The target is a SAF domain-containing protein from Tumebacillus.

Target sequence: MKRTLLIVFCVSVGMGALGYTSWSQSTSSTVEAQPAPAMDDQTVKTIEVHGILPLKTKTDLIGESEVIVRGKVKDLLPSRWSNPNWERGQTIRNIVQTDVVVHVNQVYKGTPYDKDIAVRVDKGEVGNTVWKSEDEPDFTKGEDVILFLNQDNSDVARPEETYYVLSGMLQGKFSLDPKHPEDKRFHNDKESIDPASLTDEIPKEEEAYKKRPKPTPAKGDI

Starting binder: SKELIRELKEELRKIVEKYDPDVAEEKGKKLVKKYAKIMGIKPENLQLYRIVYTGGFQFLLIRYH

This is the structural model for those sequences.
């Protein structure tokens, strides 16, 4: 992790266990220089991320997604850096991501690569770094979800890894309302899905998606 | 403040919905620089990225605290 590099800095000037021991024994007045600044390990670095994309209707989510499944959240893996060997001067972003493992119970569209799939979201914590995103959903172990999924085509994509990303960030996650167990529909903030009818709706919604007029660029701006 | 970020997000959403990706990115980056000045934030701490996805593109607005 990038935080472990702080120990190395301080000790080649103050390395790991070796550095600490040396510092303790070397605190004679020879070195009034502070140990290389151990970055304040209690200092939290917050990186706030906002996704800005069009609001997505059910038609948009159906048409844009390669894979649509219902499943149960099996596990949340520890967060990690997208490029742990990132060095200054690289153009690829280094962000914090969390993989959510989902056991697939039903497939509505496409062919998931396995019965247990990874869904990668751009939020989490590594060391003292907090990667906040209000536009990525939270997942809870055991949660029953309908997910709208795609391959990762972003600049942080890892083609050597097998996983999905959500279509429309938090908009691509639908869940049951635990306060209303009689309601069998799945919800995001704005839309509802009846799982009993979703398979039959998909071909119609895909045709509707293909027929939608494309936005016209603003006149005169070019 | 949170109010300025909310305003910026809404204006960026209008840009994403209205313009082709290259035009949107140019307009969006100008807008982000304007808001960074108003908020007293160094430009490198408020960054805008364009991300391509199936069906279009989006922005990511990243603030380093």
């Amino acid at each position: 992790m990038k935080r472990t590099l702080l120990i190395v800095f301080c000790v080649s000037v103050g390395m790991g266990a070796l550095g600490y021991t040396s510092w303790s024994q070397s605190t004679s007045s020879t070195v009034e220089a502070q140990p290389a600044p151990a970055m304040d390990d209690q200092t939290v670095k917050t990186i706030e991320v906002h996704g800005i994309l069009p609001l997505k209707t059910k038609t948009d989510l159906i048409g844009e997604s390669e894979v649509i499944v219902r499943g149960k959240v099996k596990d949340l893996l520890p967060s990690r850096w997208s490029n742990p060997n990132w060095e200054r001067g690289q153009t690829i972003r280094n962000i914090v991501q969390t993989d959510v493992v989902v056991h697939v119970n039903q497939v509505y569209k496409g062919t998931p690569y396995d019965k247990d799939i990874a869904v990668r979201v751009d939020k989490g914590e590594v060391g003292n770094t907090v990667w906040k995103s209000e536009d990525e959903p939270d997942f809870t172990k055991g949660e029953d979800v309908i997910l709208f999924l795609n391959q990762d085509n972003s600049d942080v994509a890892r083609p050597e890894e097998t996983y999905y990303v959500l279509s429309g960030m938090l908009q691509g996650k639908f869940s049951l309302d635990p306060k209303h167990p009689e309601d069998k529909r799945f919800h995001n903030d704005k839309e509802s899905i009846d799982p009993a009818s979703l398979t039959d709706e998909i071909p119609k919604e895909e045709e509707a998606y293909k027929k939608r007029p494309k936005p016209t660029p603003a006149k005169g701006d070019i | 403040s949170k109010e300025l970020i909310r305003e910026l997000k809404e204006e960026l959403r209008k840009i994403v919905e209205k313009y082709d990706p290259d035009v949107a990115e140019e307009k969006g980056k100008k807008l982000v620089k304007k808001y960074a000045k108003i908020m007293g934030i160094k430009p490198e701490n408020l960054q805008l990225y364009r991300i391509v996805y199936t069906g279009g593109f989006q922005f990511l607005l990243i603030r380093y605290h």

Structures and outcomes alike are computed, not measured, with each effect read from a comparison of predicted interfaces.

## Mutant 1: K9F, Y19R, H65N

Binder K9, in helix 1, hydrogen-bonds to target H50. In the binder's loops, Y19 touches target A218 and D221, and H65 bonds to target T46 and E48. In predicted binding, this mutant is a large step backward from the start, which remains the working design. F9 cannot make the hydrogen bond, R19 finds no lasting partner, and the binder shifts. Any of these may contribute.

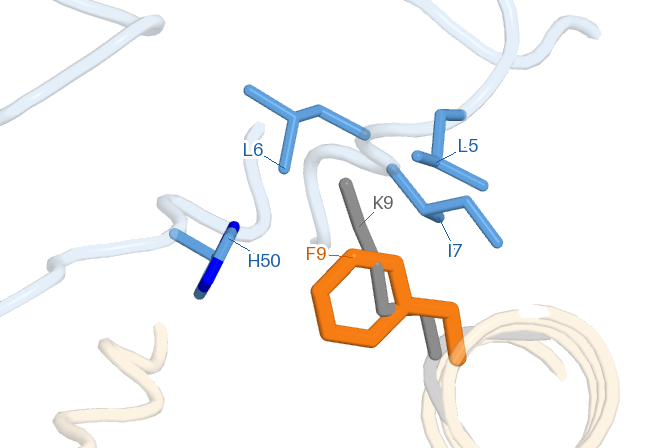
K9F near target H50, with the old binder overlaid on the new pose (old side chain gray, new orange, target blue). The close-ups each come from a single predicted structure, whose polar contacts are dashed; the text follows the consensus of the predictions, so the two can differ.

## Mutant 2: K9M, F59L

K9 changes alongside F59, which in binder strand 2 pairs backbones with target I52 and rests against it. This mutant is predicted to associate less readily than the working design. L59 keeps both contacts, while M9 touches target H50 and I52 without hydrogen bonding. Losing either the amine or the ring could be the cost.

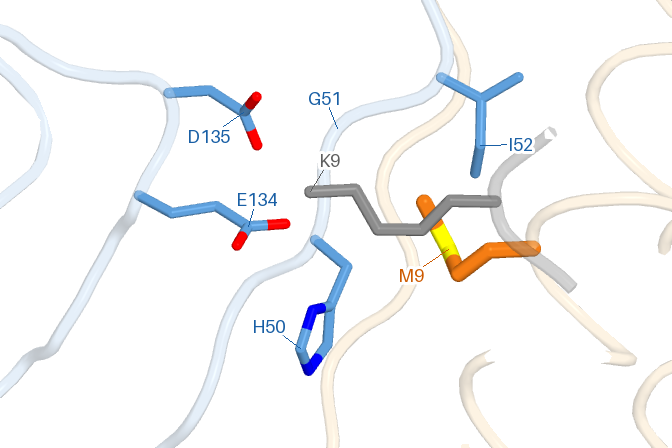
K9M near target H50, I52 and D135.

## Mutant 3: I62F, H65K

Binder I62, in strand 2, lies against target V49 and W131, while H65 holds target T46 and E48. The modelled result is a loss of binding. F62 also reaches target R93 and I95, and K65 forms a salt bridge with target E48, so the contacts do not explain the decline.

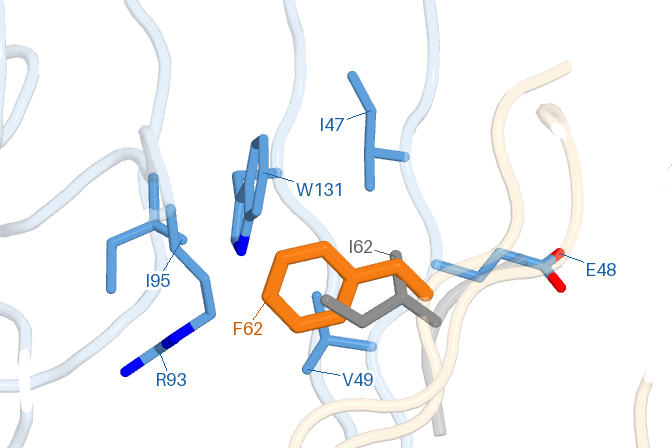
I62F among target V49, R93, I95 and W131.

## Mutant 4: K9D, Y64S, H65R

Binder loop residue Y64 covers target I47, and K9 and H65 bond to the same target strand. The computation gives weaker binding. D9 still bonds to target H50, but S64 only grazes the strand, and R65 pairs with target E48 while losing target T46. A looser tail may explain why the binder shifts.

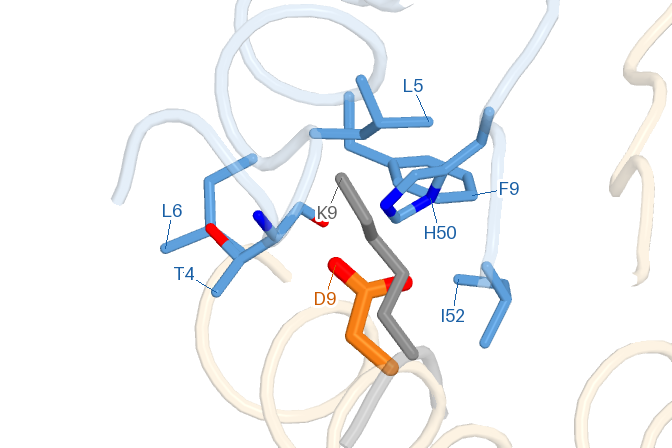
K9D near target H50 and I52, with the old binder overlaid.

## Mutant 5: I51N, Q58I, F59L

Binder I51, in strand 1, skims target R93, S154 and D155. In strand 2, Q58 and F59 meet target L53 and I52. There is reason to expect much weaker binding. The binder docks differently, with L59 paired to target H50 and I58 against target Y20, suggesting that the original strand alignment is lost.

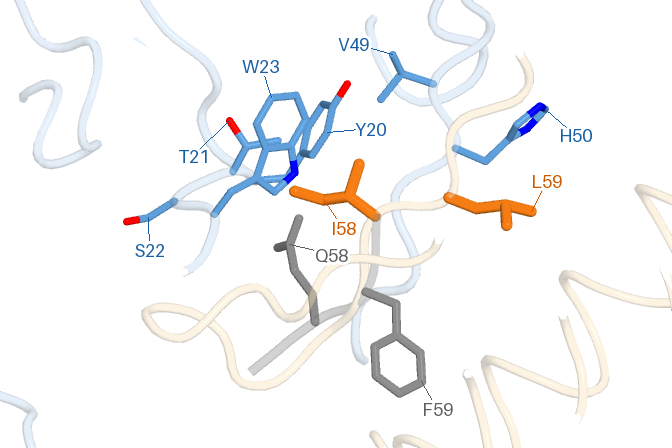
Q58I and F59L near target Y20 and H50, with the old binder overlaid.

## Mutant 6: Y19R, K27R, I62F

Binder Y19 and K27, the latter in helix 2, both touch target D221, and I62 meets target V49 and W131. The prediction is unfavorable. F62 keeps those partners, but neither arginine settles on the target, and the binder shifts. Opposite charge alone apparently cannot secure target D221.

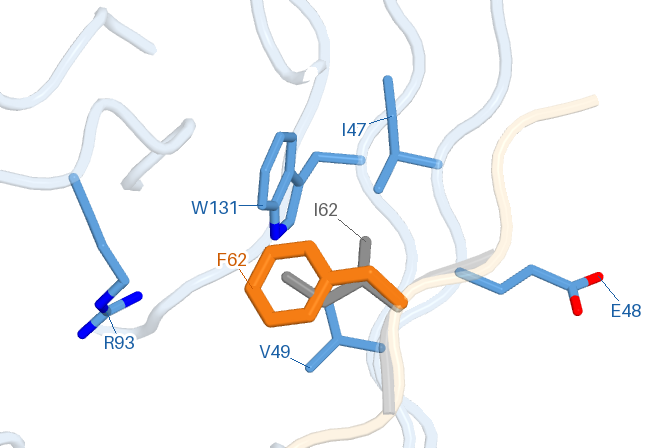
I62F near target V49 and W131, with the old binder overlaid.

## Mutant 7: T54Y, F57M, H65Q

Binder loop residue T54 touches target E64, F57 in strand 2 brushes target P54, and H65 holds target T46 and E48. Predicted binding takes a step backward. Y54 bonds through its backbone to target N153, but M57 makes no lasting contact and Q65 loses the tail's hydrogen bonds, perhaps outweighing that addition.

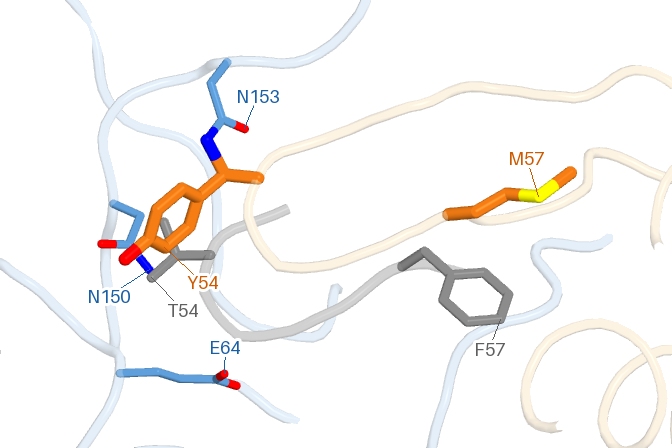
T54Y and F57M, with target E64 and N153.

## Mutant 8: Y19I, I51A

Binder Y19 contacts target A218 and D221, whereas I51 hardly reaches the target. This mutant is expected to associate about as readily as the working design, which is retained. I19 disengages and A51 stays peripheral, suggesting that neither original side chain is essential.

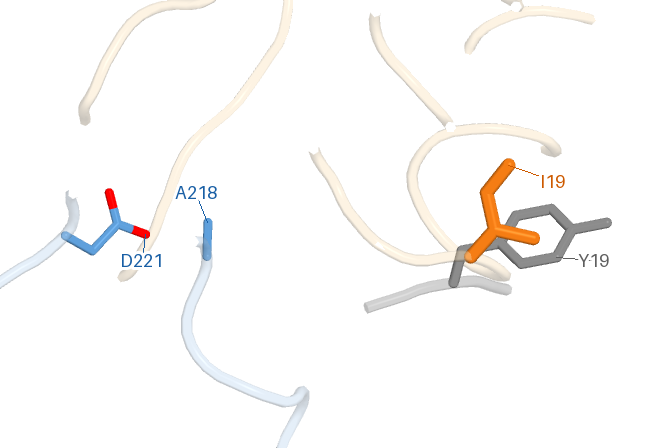
Y19I near target A218 and D221.

## Mutant 9: V52N, T54D, Y64R

Binder V52, in strand 1, grazes target N153 and S154, while T54 and Y64 touch target E64 and I47. The modelled result is a gain in binding, and all three edits enter the working design. N52 hydrogen-bonds to target D155 through backbone and side chain, and the D54 backbone bonds to target N153. R64 makes little contact. Polar pairing with this target loop probably drives the gain, although no edit is tested alone.

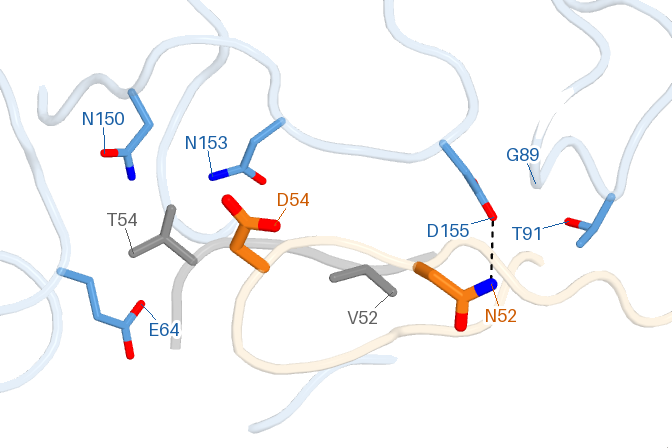
V52N and T54D near target N153 and D155.

## Mutant 10: I51E, F59L

Binder I51 now skims target S154 to V156, and F59 still meets target I52. Computed binding is weaker. L59 keeps its contacts. E51 forms a salt bridge with target R93 but approaches target D155, with which binder N52 loses its backbone bonds. Repulsion between the acids may be responsible.

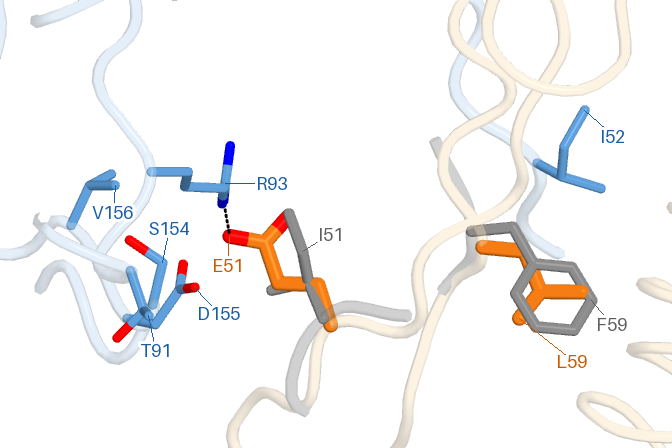
I51E and F59L, with target I52, R93 and D155.

## Mutant 11: D20E, D54N, F59Y

Binder loop residue D20 brushes target P217 and A218, while D54 and F59 bond to target N153 and I52. We can expect weaker binding. E20 gains a backbone bond to target A218, but N54 loses its hydrogen bond and binder I62 leaves target W131. Y59 keeps its contacts, though its hydroxyl may suit a nonpolar partner poorly.

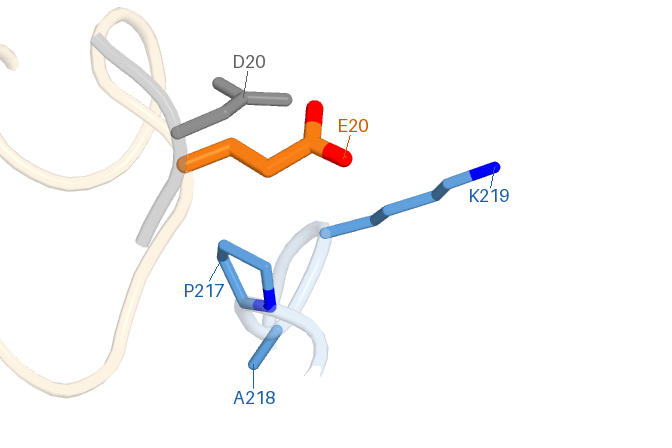
D20E beside target P217, A218 and K219.

## Mutant 12: Y19L, K27N, Y53Q

Binder Y19 now rests on target G220, K27 grazes target G220 and D221, and Y53 in strand 1 touches target N153 and S154. The prediction is essentially no effect, so the working design stands. L19 meets target A218 and I222, N27 bonds to target D221, and Q53 keeps target S154, seemingly an even exchange.

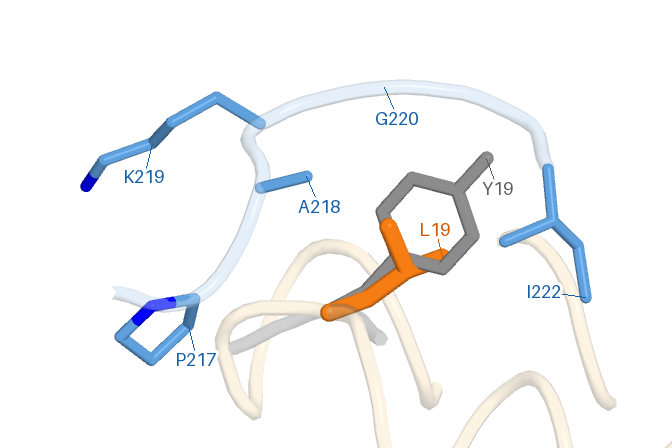
Y19L near target A218, G220 and I222.

## Mutant 13: Y19F, L61I

Binder Y19 touches target G220, and L61, in strand 2, pairs backbones with target H50. Predicted binding falls below that of the working design. F19 makes little contact. I61 keeps its pairing and adds target I52, but the binder shifts and K9 loses its bond to target H50. Branching nearer the backbone may disturb the fit.

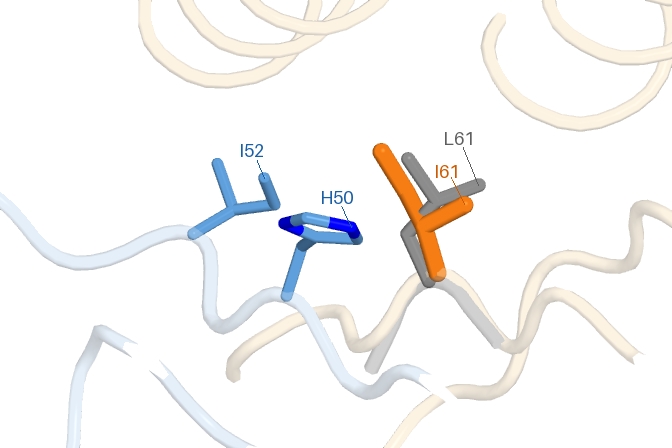
L61I near target H50 and I52, with the old binder overlaid.

## Mutant 14: I5H, Y49L, F59V

Binder I5 in helix 1, Y49 in strand 1 and F59 lie against target H50, I92 and I52, respectively. This mutant is predicted to associate far less readily. H5 hydrogen-bonds to target H50, L49 meets target R93, and V59 stays paired. The binder shifts, and K9 loses its bonds to target H50 and D135. Competition from H5 and the smaller V59 are plausible causes.

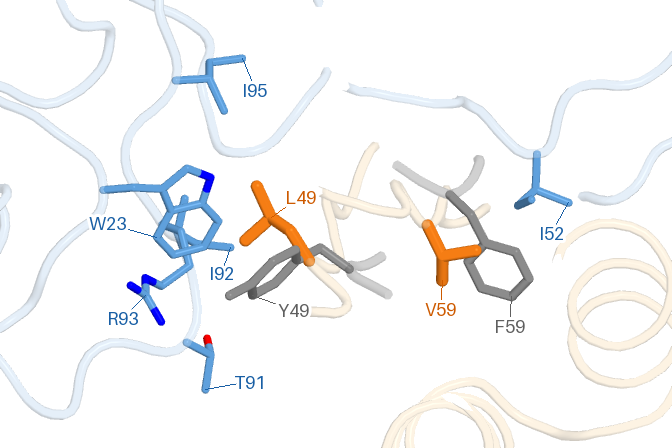
Y49L and F59V, with target I52, I92 and R93.

## Mutant 15: Y49R, R63L

Binder Y49 touches target I92, and R63, in strand 2, pairs with target E48. Modelling shows a loss of binding. L63 stays paired, but R49 has no stable partner, the binder shifts, and N52 loses its backbone bonds to target D155. Removing a positive charge beside target E48 may also hurt.

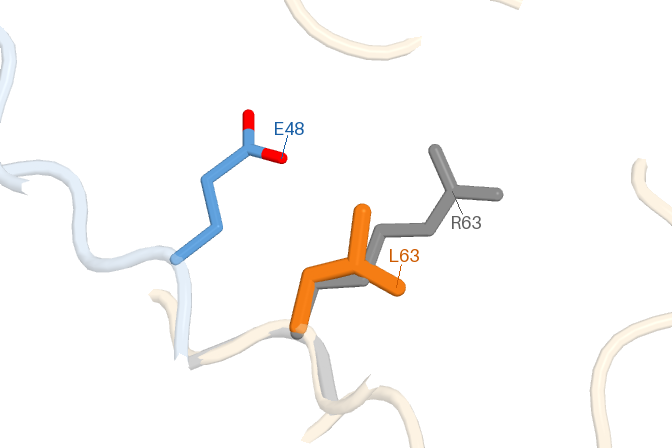
R63L beside target E48, with the old binder overlaid.

## Mutant 16: D20E, R64Y

Binder D20 lightly touches target P217 and A218, as R64 does target T46 and I47. Computed binding is tighter, and both edits are kept. E20 lies against target P217 and K219 and pairs backbones with target A218. The restored Y64 covers target I47 and hydrogen-bonds to target R93, although binder H65 loses its backbone bond to target T46. The longer acid and the ring may both help, but their effects are not separated.

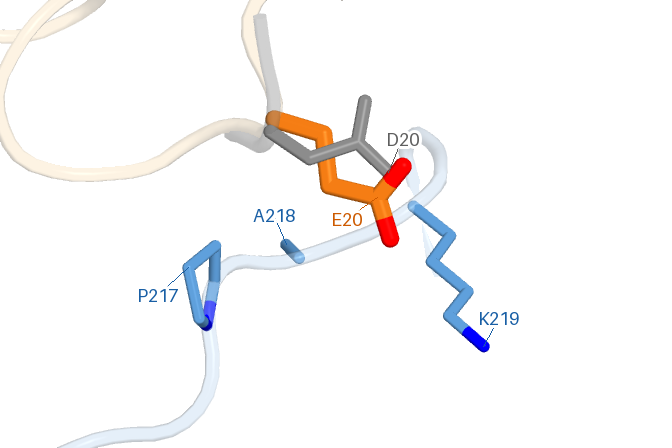
D20E with target P217, A218 and K219.

## What the predictions favor

Mutant 16 is the best overall. It differs from the start by D20E, V52N and T54D, and its predicted binding is far better.

Final binder: SKELIRELKEELRKIVEKYEPDVAEEKGKKLVKKYAKIMGIKPENLQLYRINYDGGFQFLLIRYH

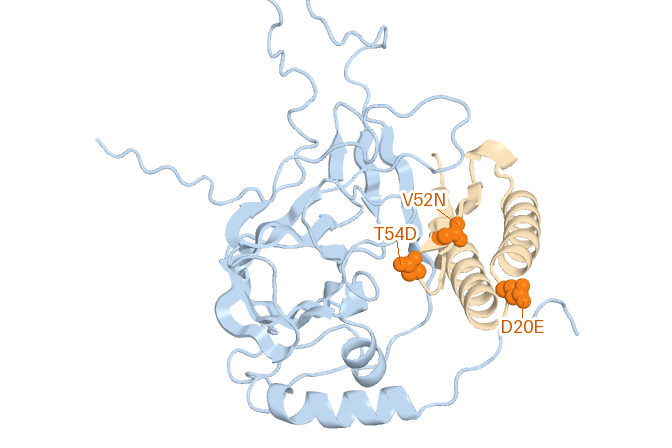
The final complex, with the target pale blue, the binder pale orange and the changed side chains as orange spheres.

The predictions favor a binder strand whose F59, L61 and R63 pair backbones with target I52, H50 and E48. Around it, they prefer nonpolar I5 and I62, a lysine at 9 reaching target H50 and D135, tyrosine at 64 and histidine at 65. They also favor small polar residues at binder 52 and 54, facing target D155 and N153, and glutamate at binder 20, along target P217 to K219. Binder 19 appears to tolerate isoleucine or leucine.

They discourage replacing binder K9, F59 or H65, enlarging I62 to phenylalanine, and placing arginine at 19 or an acid at 51. Because every mutant combines edits, each of these single-position preferences remains an inference.